Reshaping a nanobody against ribosome-binding factor A

The nanobody covers a surface of ribosome-binding factor A, from the Parcubacteria group, formed by one face of a helix, neighboring β-strands and adjoining loops. All structures and outcomes here are predictions, untested by experiment.

Target: MKRRAIQVAEELAHHAGVYLQRESNRTSLITVTRADVSPDLKNATIYVSVLPHEEEERAIAFVKRQRGLFREYLKSHSKLKFLPFIDFVIDEGEKNRQRVDDLTRT

Starting nanobody: EVQLQASGGGFVQPGGSLRLSCAASGYTFGSNIMGWFRQAPGKEREFVSAIWLDEDGTTYYADSVKGRFTISRDNSKNTVYLQMNSLRAEDTATYYCAPYTGYYGPGASRSYAYWGQGTQVTVSS

Predicted complex (target, then binder):
């Protein structure tokens, strides 16, 4: 169960990295940091980071527009028989974790 | 055979500077990006900086080093550099360089190969 979701998440993260590198320009560096797939394999979230930070809003808007094209890309480039619904989000994990740590210390 | 080796590390006081070098041998610049990463004990390898190796030469920096570190290259020497200024204790780590291999995007360490032993940078008073 979790092993299958982890395998699907890895497949998605790999292909998203290749796809986004080919489709983006050099004004920002877009990196796939991780992906999560729901236990029922129907939903996936692909996390990205963007450098420089000033380009983040433009980059995430671009990446979200690519959701349908990326799904079409997967049909011809992945081994997955069934594709989850895919969304792209900014990876806020480490920054959010540090914020929570600061609040609990004070 | 491809080898990339980071060098130039050392012991330095806070506020000091170091220049790291990454010399490549046996590597034809067919990849488009060279990256610098660092790893402190007990932590994951984290992105520091990257540079395009073609004539464009676009550079990128992690927020934690922006304004203090400068990545550059000398194509005639097949070498990439990292100039580190205004060093802080949190910059203490082993620094690695590696070429991007094209999978998860250039900020992810698993997208890089041919890691060497790295070079230690220690910032302490």
């Amino acid at each position: 169960m979790k092993r299958r979701a982890i395998q699907v998440a890895e497949e998605l993260a790999h292909h998203a990295g290749v796809y986004l590198q080919r489709e983006s320009n050099r004004t920002s560096l877009i990196t796939v940091t991780r992906a999560d797939v729901s236990p029922d394999l129907k939903n996936a979230t692909i996390y990205v980071s963007v450098l420089p930070h000033e380009e983040e809003e433009r980059a995430i808007a671009f990446v979200k527009r690519q959701r349908g094209l990326f799904r079409e890309y997967l049909k011809s480039h992945s081994k997955l028989k069934f594709l989850p619904f895919i969304d792209f989000v900014i990876d806020e994990g480490e920054k959010n974790r540090q914020r929570v740590d600061d609040l609990t210390r004070t | 055979e491809v080898q990339l080796q980071a060098s130039g590390g050392g012991f330095v006081q806070p506020g000091g500077s170091l220049r790291l070098s990454c010399a490549a041998s046996g590597y034809t610049f067919g990849s488009n990006i060279m990256g610098w990463f660092r790893q402190a004990p007990g932590k994951e390898r984290e992105f520091v900086s990257a540079i395009w190796l073609d004539e464009d030469g676009t550079t990128y920096y992690a927020d934690s080093v922006k304004g203090r570190f400068t990545i550059s290259r000398d194509n005639s020497k097949n070498t990439v550099y990292l100039q580190m200024n205004s060093l802080r204790a949190e910059d203490t780590a082993t620094y690695y360089c590696a070429p991007y291999t094209g999978y998860y995007g250039p900020g992810a360490s698993r997208s890089y190969a041919y890691w060497g032993q790295g070079t230690q940078v220690t910032v302490s008073s």

Numbering runs sequentially along each chain, without an antibody scheme, and residues belong to the binder unless labeled as the target's. Initially, the CDR2 loop gathers around target Arg26, framework Phe47 and Tyr60 cover target Leu29, and CDR3 spans the helix and strands. Each mutant is made from, and compared with, the best design so far, called the template.

1. Tyr100Phe/Tyr104Asn changes two CDR3 residues. Tyr100 rests on target Gln21, while Tyr104 touches target Ala13 and His14, hydrogen-bonds to target Glu10 and pairs backbones with target Val32. The mutant ranks higher and becomes the template. The binder shifts: Phe100 reaches target Leu29 and Thr31 and bonds through its backbone to target Gln21, while Asn104 keeps only the backbone pairing. Gly102 now also pairs with target Val32, and Tyr103 bonds to target Glu10, which Arg110 releases. The benefit may come from this overall reseating.

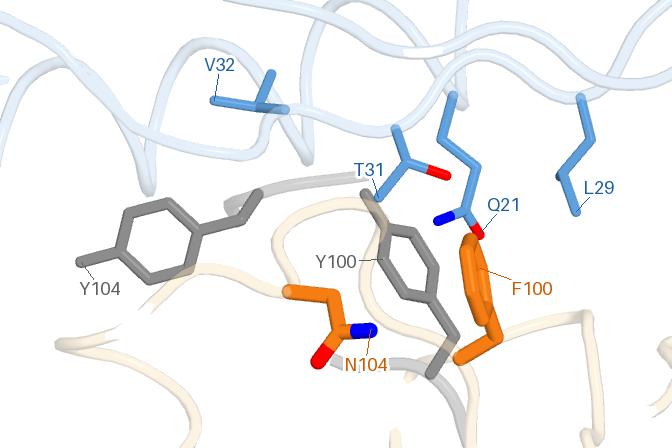
Tyr100Phe/Tyr104Asn near target Gln21, Leu29, Thr31 and Val32, with the old binder overlaid on the new pose (old side chains gray, new orange, target blue). Dashes in these pictures mark polar contacts in a single prediction; the text goes by what most predictions agree on, which may be fewer bonds.

2. Ala50Leu/Gly105Leu enlarges residues that graze target Leu29 (Ala50, CDR2) and target Val32 and Thr33 (Gly105, CDR3). It is predicted to bind far more weakly. No reliable pose emerges, perhaps because one or both leucines lack room.

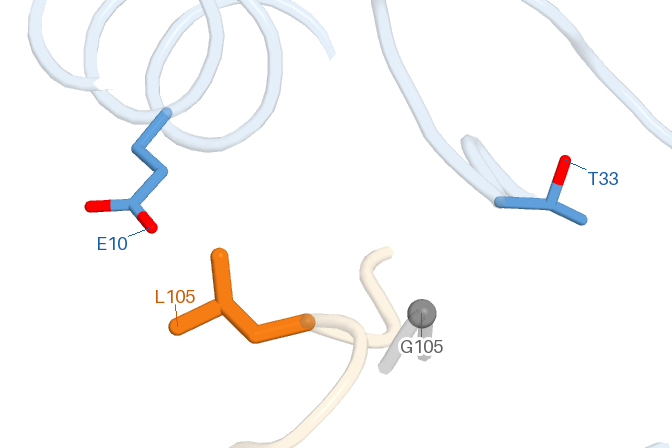
Gly105Leu near target Glu10 and Thr33.

3. Trp52Met/Arg110Tyr replaces a CDR2 ring lying against target Arg26 and a CDR3 arginine currently without a steady partner. The pair comes out far behind in the prediction. Its placement is uncertain; losing an aromatic face against the target's arginine may contribute.

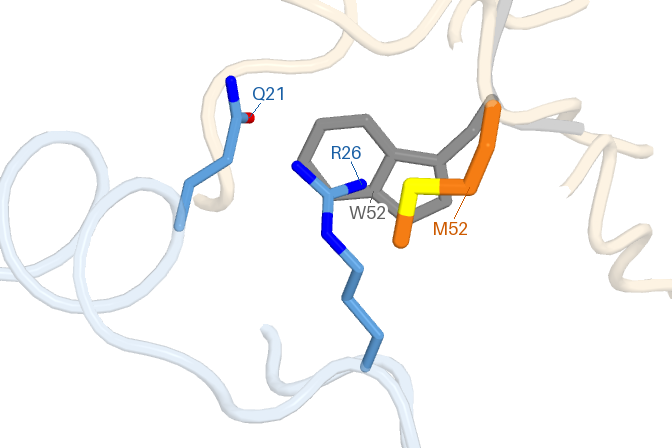
Trp52Met beside target Gln21 and Arg26.

4. Phe100Asp removes the ring touching target Leu29 and Thr31. This swap is predicted to be beneficial and is carried forward. The backbone bond to target Gln21 survives, Asn104 meets target Thr31, and the Gly107 backbone bonds to target Glu10. The ring seems dispensable, and a small polar side chain may let the loop settle.

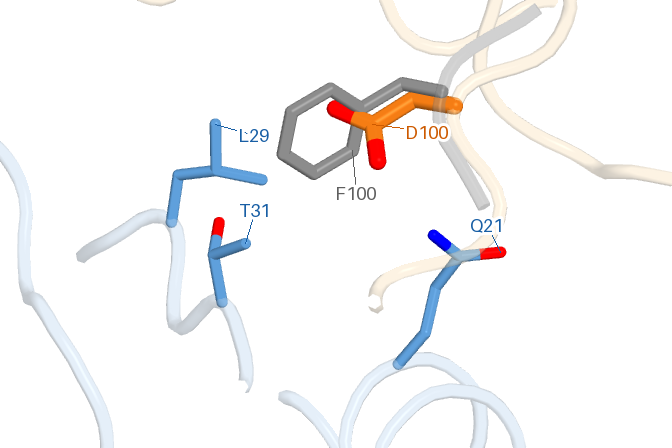
Phe100Asp with target Gln21, Leu29 and Thr31.

5. Asp56Glu lengthens a CDR2 acid that lies against target Arg26 and forms a salt bridge with it. The prediction is essentially neutral, so the template stands. Glutamate loses the packing but keeps the bridge, suggesting that charge matters more than exact length.

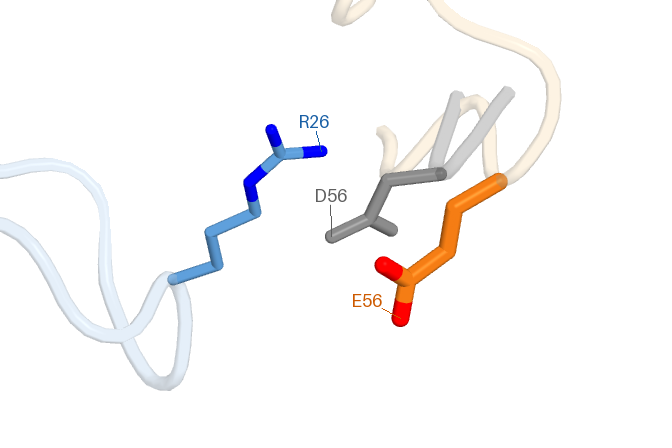
Asp56Glu beside target Arg26.

6. Gly102Lys adds a side chain where CDR3 pairs backbones with target Val32. The mutant is much less likely to bind, by the model. Lysine forms a salt bridge with target Glu10, but the binder shifts, losing that pairing and contacts with target Gln21 and Thr31. Glycine probably permits a close approach that a new charge pair cannot replace.

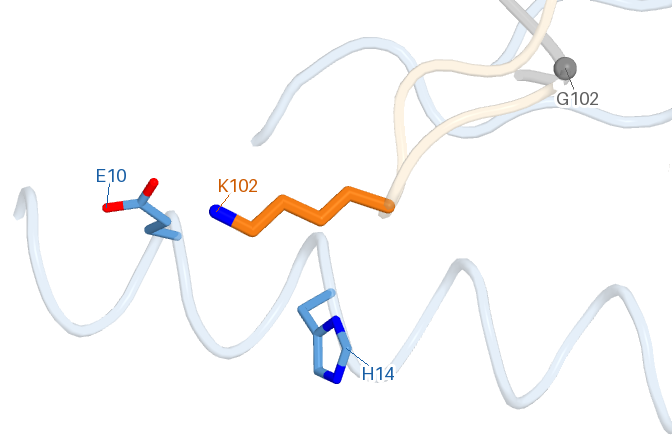
Gly102Lys near target Glu10 and His14, with the old binder overlaid on the new pose.

7. Tyr103Phe/Ala108Leu alters two CDR3 positions. Tyr103 bonds to target Glu10 and touches target Ala13, His14 and Val32; Ala108 brushes target His14. The result ranks lower. Phe103 retains only target Ala13 and Val32, and Leu108 finds no lasting partner. Both the hydroxyl's and Gly107's bonds to target Glu10 disappear, a plausible cost.

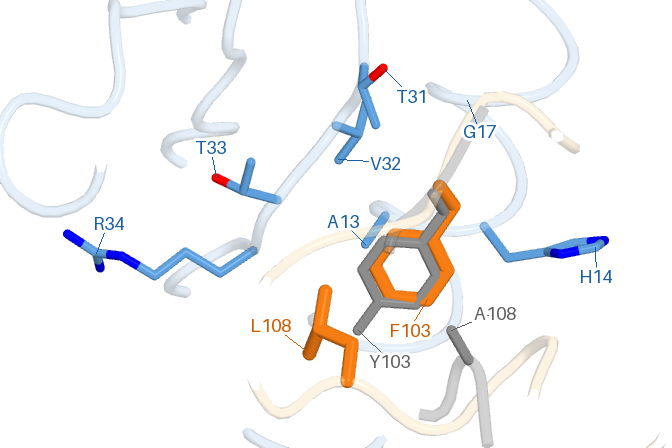
Tyr103Phe/Ala108Leu near target Ala13, His14 and Val32.

8. Thr101Phe/Gly102Ile replaces a CDR3 threonine skimming target Gly17, Val18 and Gln21, and the glycine paired with target Val32. Predicted binding is much weaker. Both new side chains meet target Leu29 in a shifted pose, but the pairing and bonds to target Gln21 and Glu10 are lost. The added bulk apparently displaces the loop.

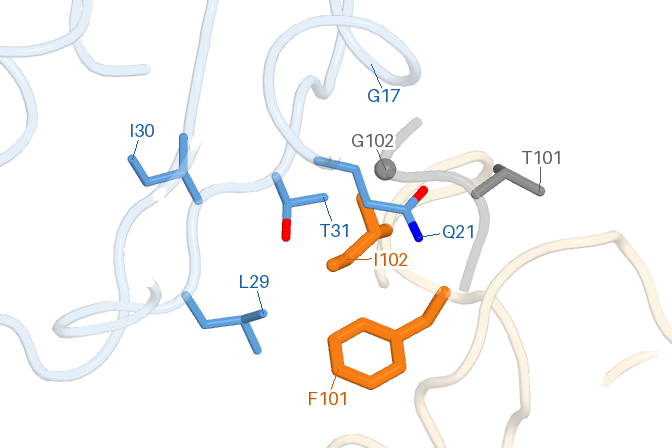
Thr101Phe/Gly102Ile near target Gly17, Gln21 and Leu29.

9. Tyr103Asp/Gly105Arg puts charges in place of the ring on target Ala13, His14 and Val32 and the glycine grazing target Val32 and Thr33. The combination ranks far lower. Without a dependable pose, contacts cannot explain why.

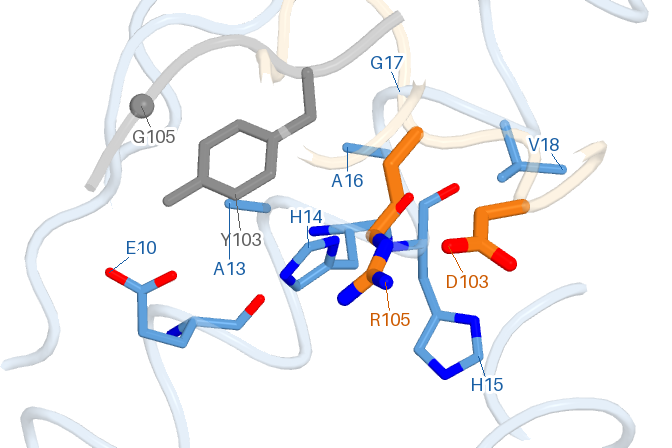
Tyr103Asp/Gly105Arg overlaid on the earlier pose, near target Glu10, Ala13 and His14.

10. Tyr103Arg/Ala113Gly exchanges the same tyrosine, with its bond to target Glu10, and a CDR3 alanine lacking steady contact. This mutant is predicted to bind far more tightly and becomes the template. Arg103 lies along target Ala13 and Val32 and bonds to the latter's backbone. Thr101 pairs backbones with target Val18, the Pro106 backbone bonds to target Ser49, and Tyr60 packs against target Arg26. These gains seem to outweigh losing Asn104's contacts and the hydrogen bonds to target Glu10, although neither swap is tested alone.

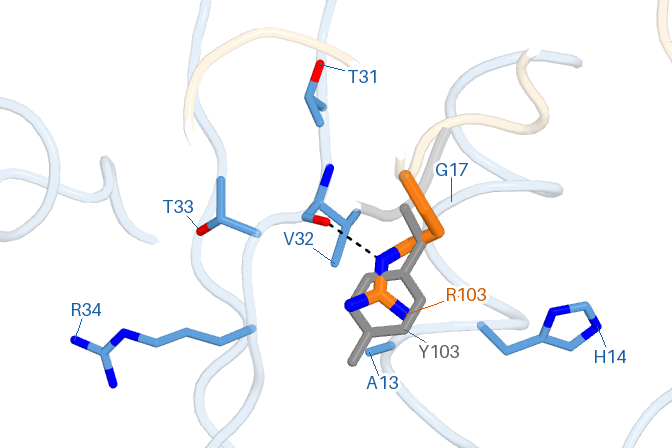
Tyr103Arg near target Ala13, His14 and Val32.

11. Gly107Ser modifies a CDR3 glycine lightly touching target Thr33 and Glu94. The swap is predicted to be strongly deleterious. Serine grazes only target Glu94, and Thr101 loses its bond to target Val18. That distant loss suggests that glycine supports the loop's shape.

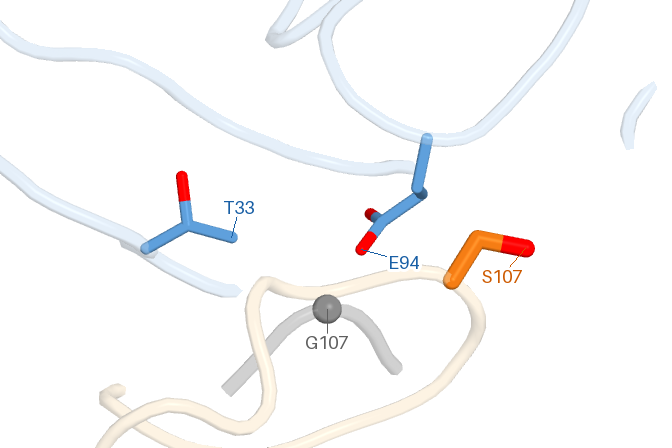
Gly107Ser with target Thr33 and Glu94.

12. Arg103Tyr/Pro106Ala replaces the arginine on target Ala13 and Val32 and the CDR3 proline contacting target Ser49 and Leu51. It falls far behind in the prediction. Tyrosine regains target Glu10 and Asn104 recovers its contacts, but Ala106 holds nothing steadily and Thr101 releases target Val18. The loop seems to return toward its earlier arrangement.

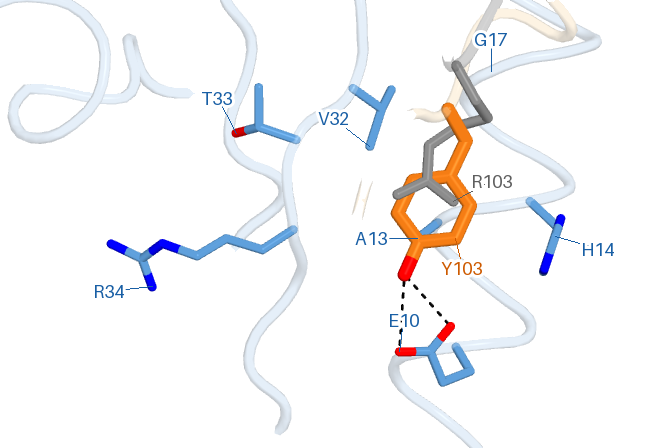
Arg103Tyr near target Glu10, Ala13, His14 and Val32.

13. Asn32His/Asp100Gly changes a CDR1 residue without steady contact and the aspartate whose backbone bonds to target Gln21. By the model, binding becomes much less likely. No pose is convincing; glycine might loosen CDR3, though the histidine could also be responsible.

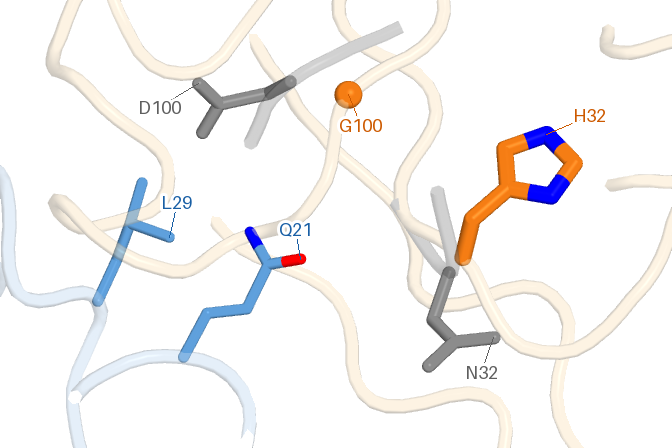
Asn32His/Asp100Gly overlaid on the earlier pose, near target Gln21 and Leu29.

14. Thr58Asp/Thr101Phe replaces a CDR2 threonine against target Arg26 and the threonine paired with target Val18. The mutant ranks far below the template and cannot be placed reliably. As in mutant 8, phenylalanine may be too large beside the helix, but neither case isolates it.

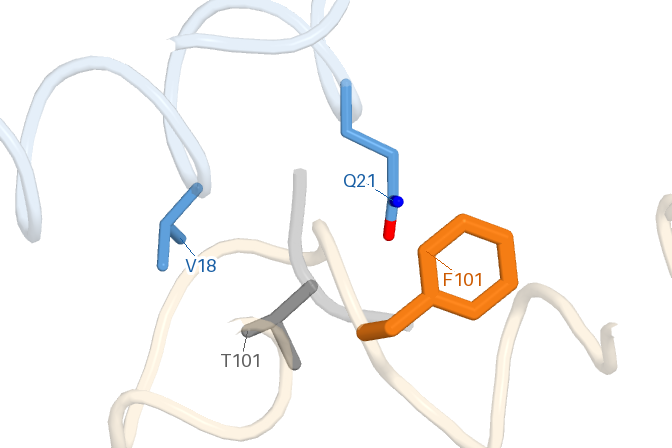
Thr101Phe overlaid on the earlier pose, beside target Val18 and Gln21.

15. Asp54Trp/Arg103Glu changes a CDR2 acid bridging to target Arg26 and the arginine on target Ala13 and Val32. Much weaker binding is predicted, with no settled pose. Removing the salt bridge and bringing an acid near target Glu10 could each contribute.

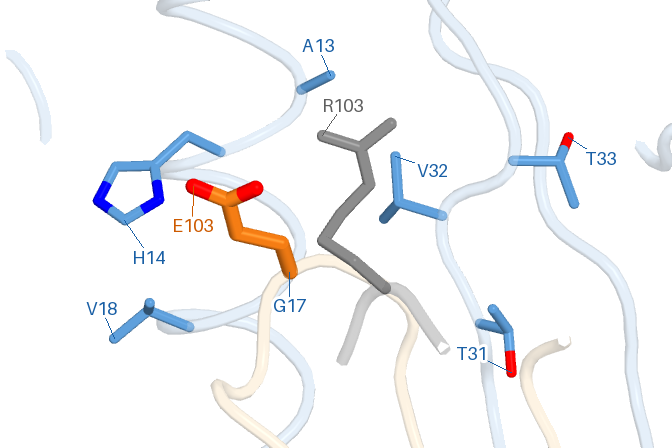
Arg103Glu overlaid on the earlier pose, near target Ala13, His14 and Val32.

16. Arg103Tyr/Ala108Met exchanges the arginine bonded to target Val32 and an alanine now brushing target Thr33. The prediction puts it far behind. Tyrosine again bonds to target Glu10 and methionine finds no steady partner, while Thr101 loses target Val18 and Thr58 and Tyr60 stop packing against target Arg26. The resemblance to mutant 12 points toward the loss of arginine.

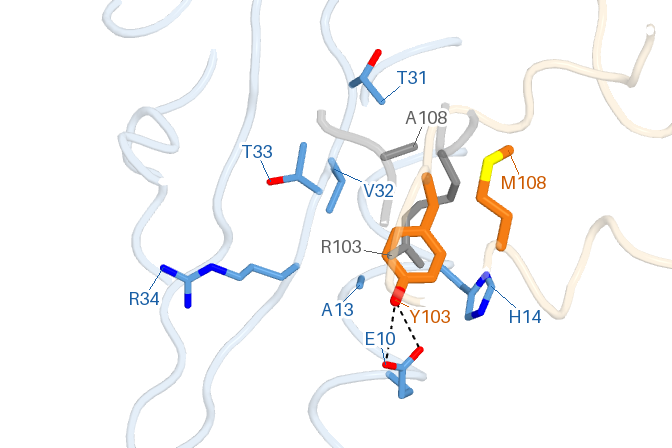
Arg103Tyr/Ala108Met near target Glu10, Val32 and Thr33.

17. Gly102Gln/Gly107Leu gives side chains to the glycines at target Val32 and at target Thr33 and Glu94. Together they are predicted to be highly deleterious. No trustworthy pose results, consistent with the single swaps suggesting that both sites need glycine.

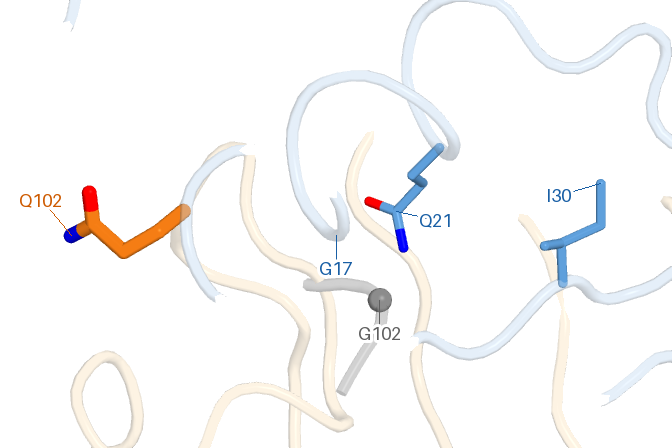
Gly102Gln overlaid on the earlier pose, near target Gly17, Gln21 and Ile30.

18. Trp52Tyr/Arg103Lys substitutes related residues for the ring on target Gln21 and Arg26 and the arginine on target Ala13 and Val32. This design ranks much lower. In a shifted pose, Tyr52 keeps only target Arg26, Lys103 moves to target Thr33, and Thr101 releases target Val18. Preserving aromaticity and charge appears insufficient without the original shapes and hydrogen-bonding groups.

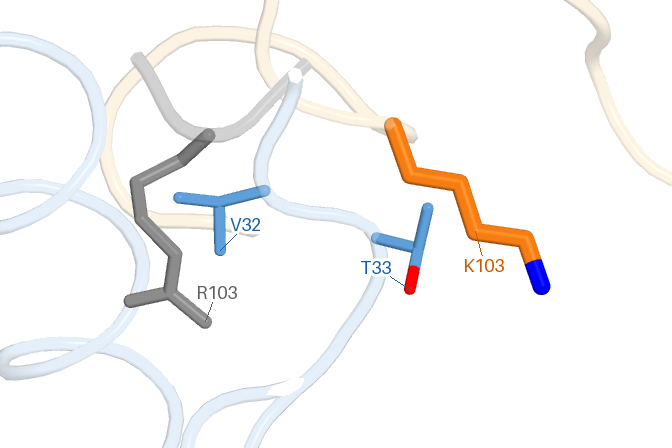
Arg103Lys near target Val32 and Thr33, with the old binder overlaid on the new pose.

19. Gly102Gln/Arg110Gln replaces the glycine paired with target Val32 and an arginine that, in this template, again forms a salt bridge with target Glu10. The model finds it far less likely to bind. Its position is unresolved; crowding at 102 could suffice, and the lost charge may add to it.

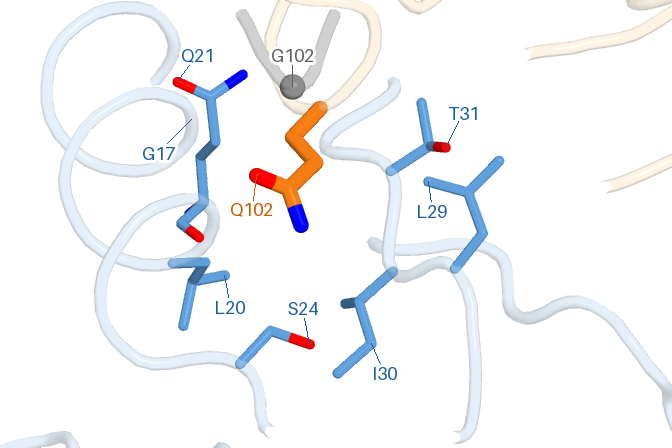
Gly102Gln near target Gly17, Gln21, Leu29 and Thr31.

The best design overall is mutant 10, which carries Tyr100Asp/Tyr103Arg/Tyr104Asn/Ala113Gly relative to the start. It ranks far above the starting nanobody, and its interface is predicted with confidence.

Final nanobody: EVQLQASGGGFVQPGGSLRLSCAASGYTFGSNIMGWFRQAPGKEREFVSAIWLDEDGTTYYADSVKGRFTISRDNSKNTVYLQMNSLRAEDTATYYCAPDTGRNGPGASRSYGYWGQGTQVTVSS

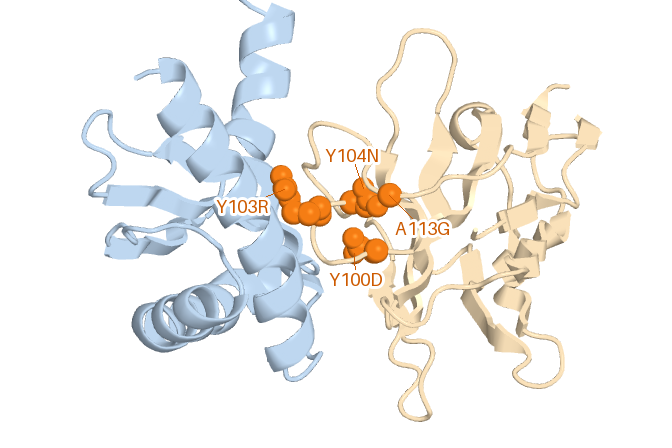
The final complex, with the target pale blue, the binder pale orange and side chains that differ from the start as orange spheres.

The predictions favor a CDR3 that grips this target through its backbone, with positions 100, 101, 102 and 106 bonding to target Gln21, Val18, Val32 and Ser49, respectively. Single swaps support aspartate over phenylalanine at 100, and glycine at 102 and 107. Paired swaps suggest arginine at 103, where it can both pack and bond to the target's backbone. Arg110 supplies a positive charge opposite target Glu10.

Elsewhere, the favored design surrounds target Arg26 with aromatic Trp52 and Tyr60, small Thr58, and acids at 54 and 56, the latter accepting either aspartate or glutamate. Nonpolar Ile33 rests on target Gln21, and Phe47 covers target Leu29 and Leu51. The predictions discourage side chains at 102 and 107 and, less certainly, bulk at 101 or 105, acids at 103 and replacement of Trp52.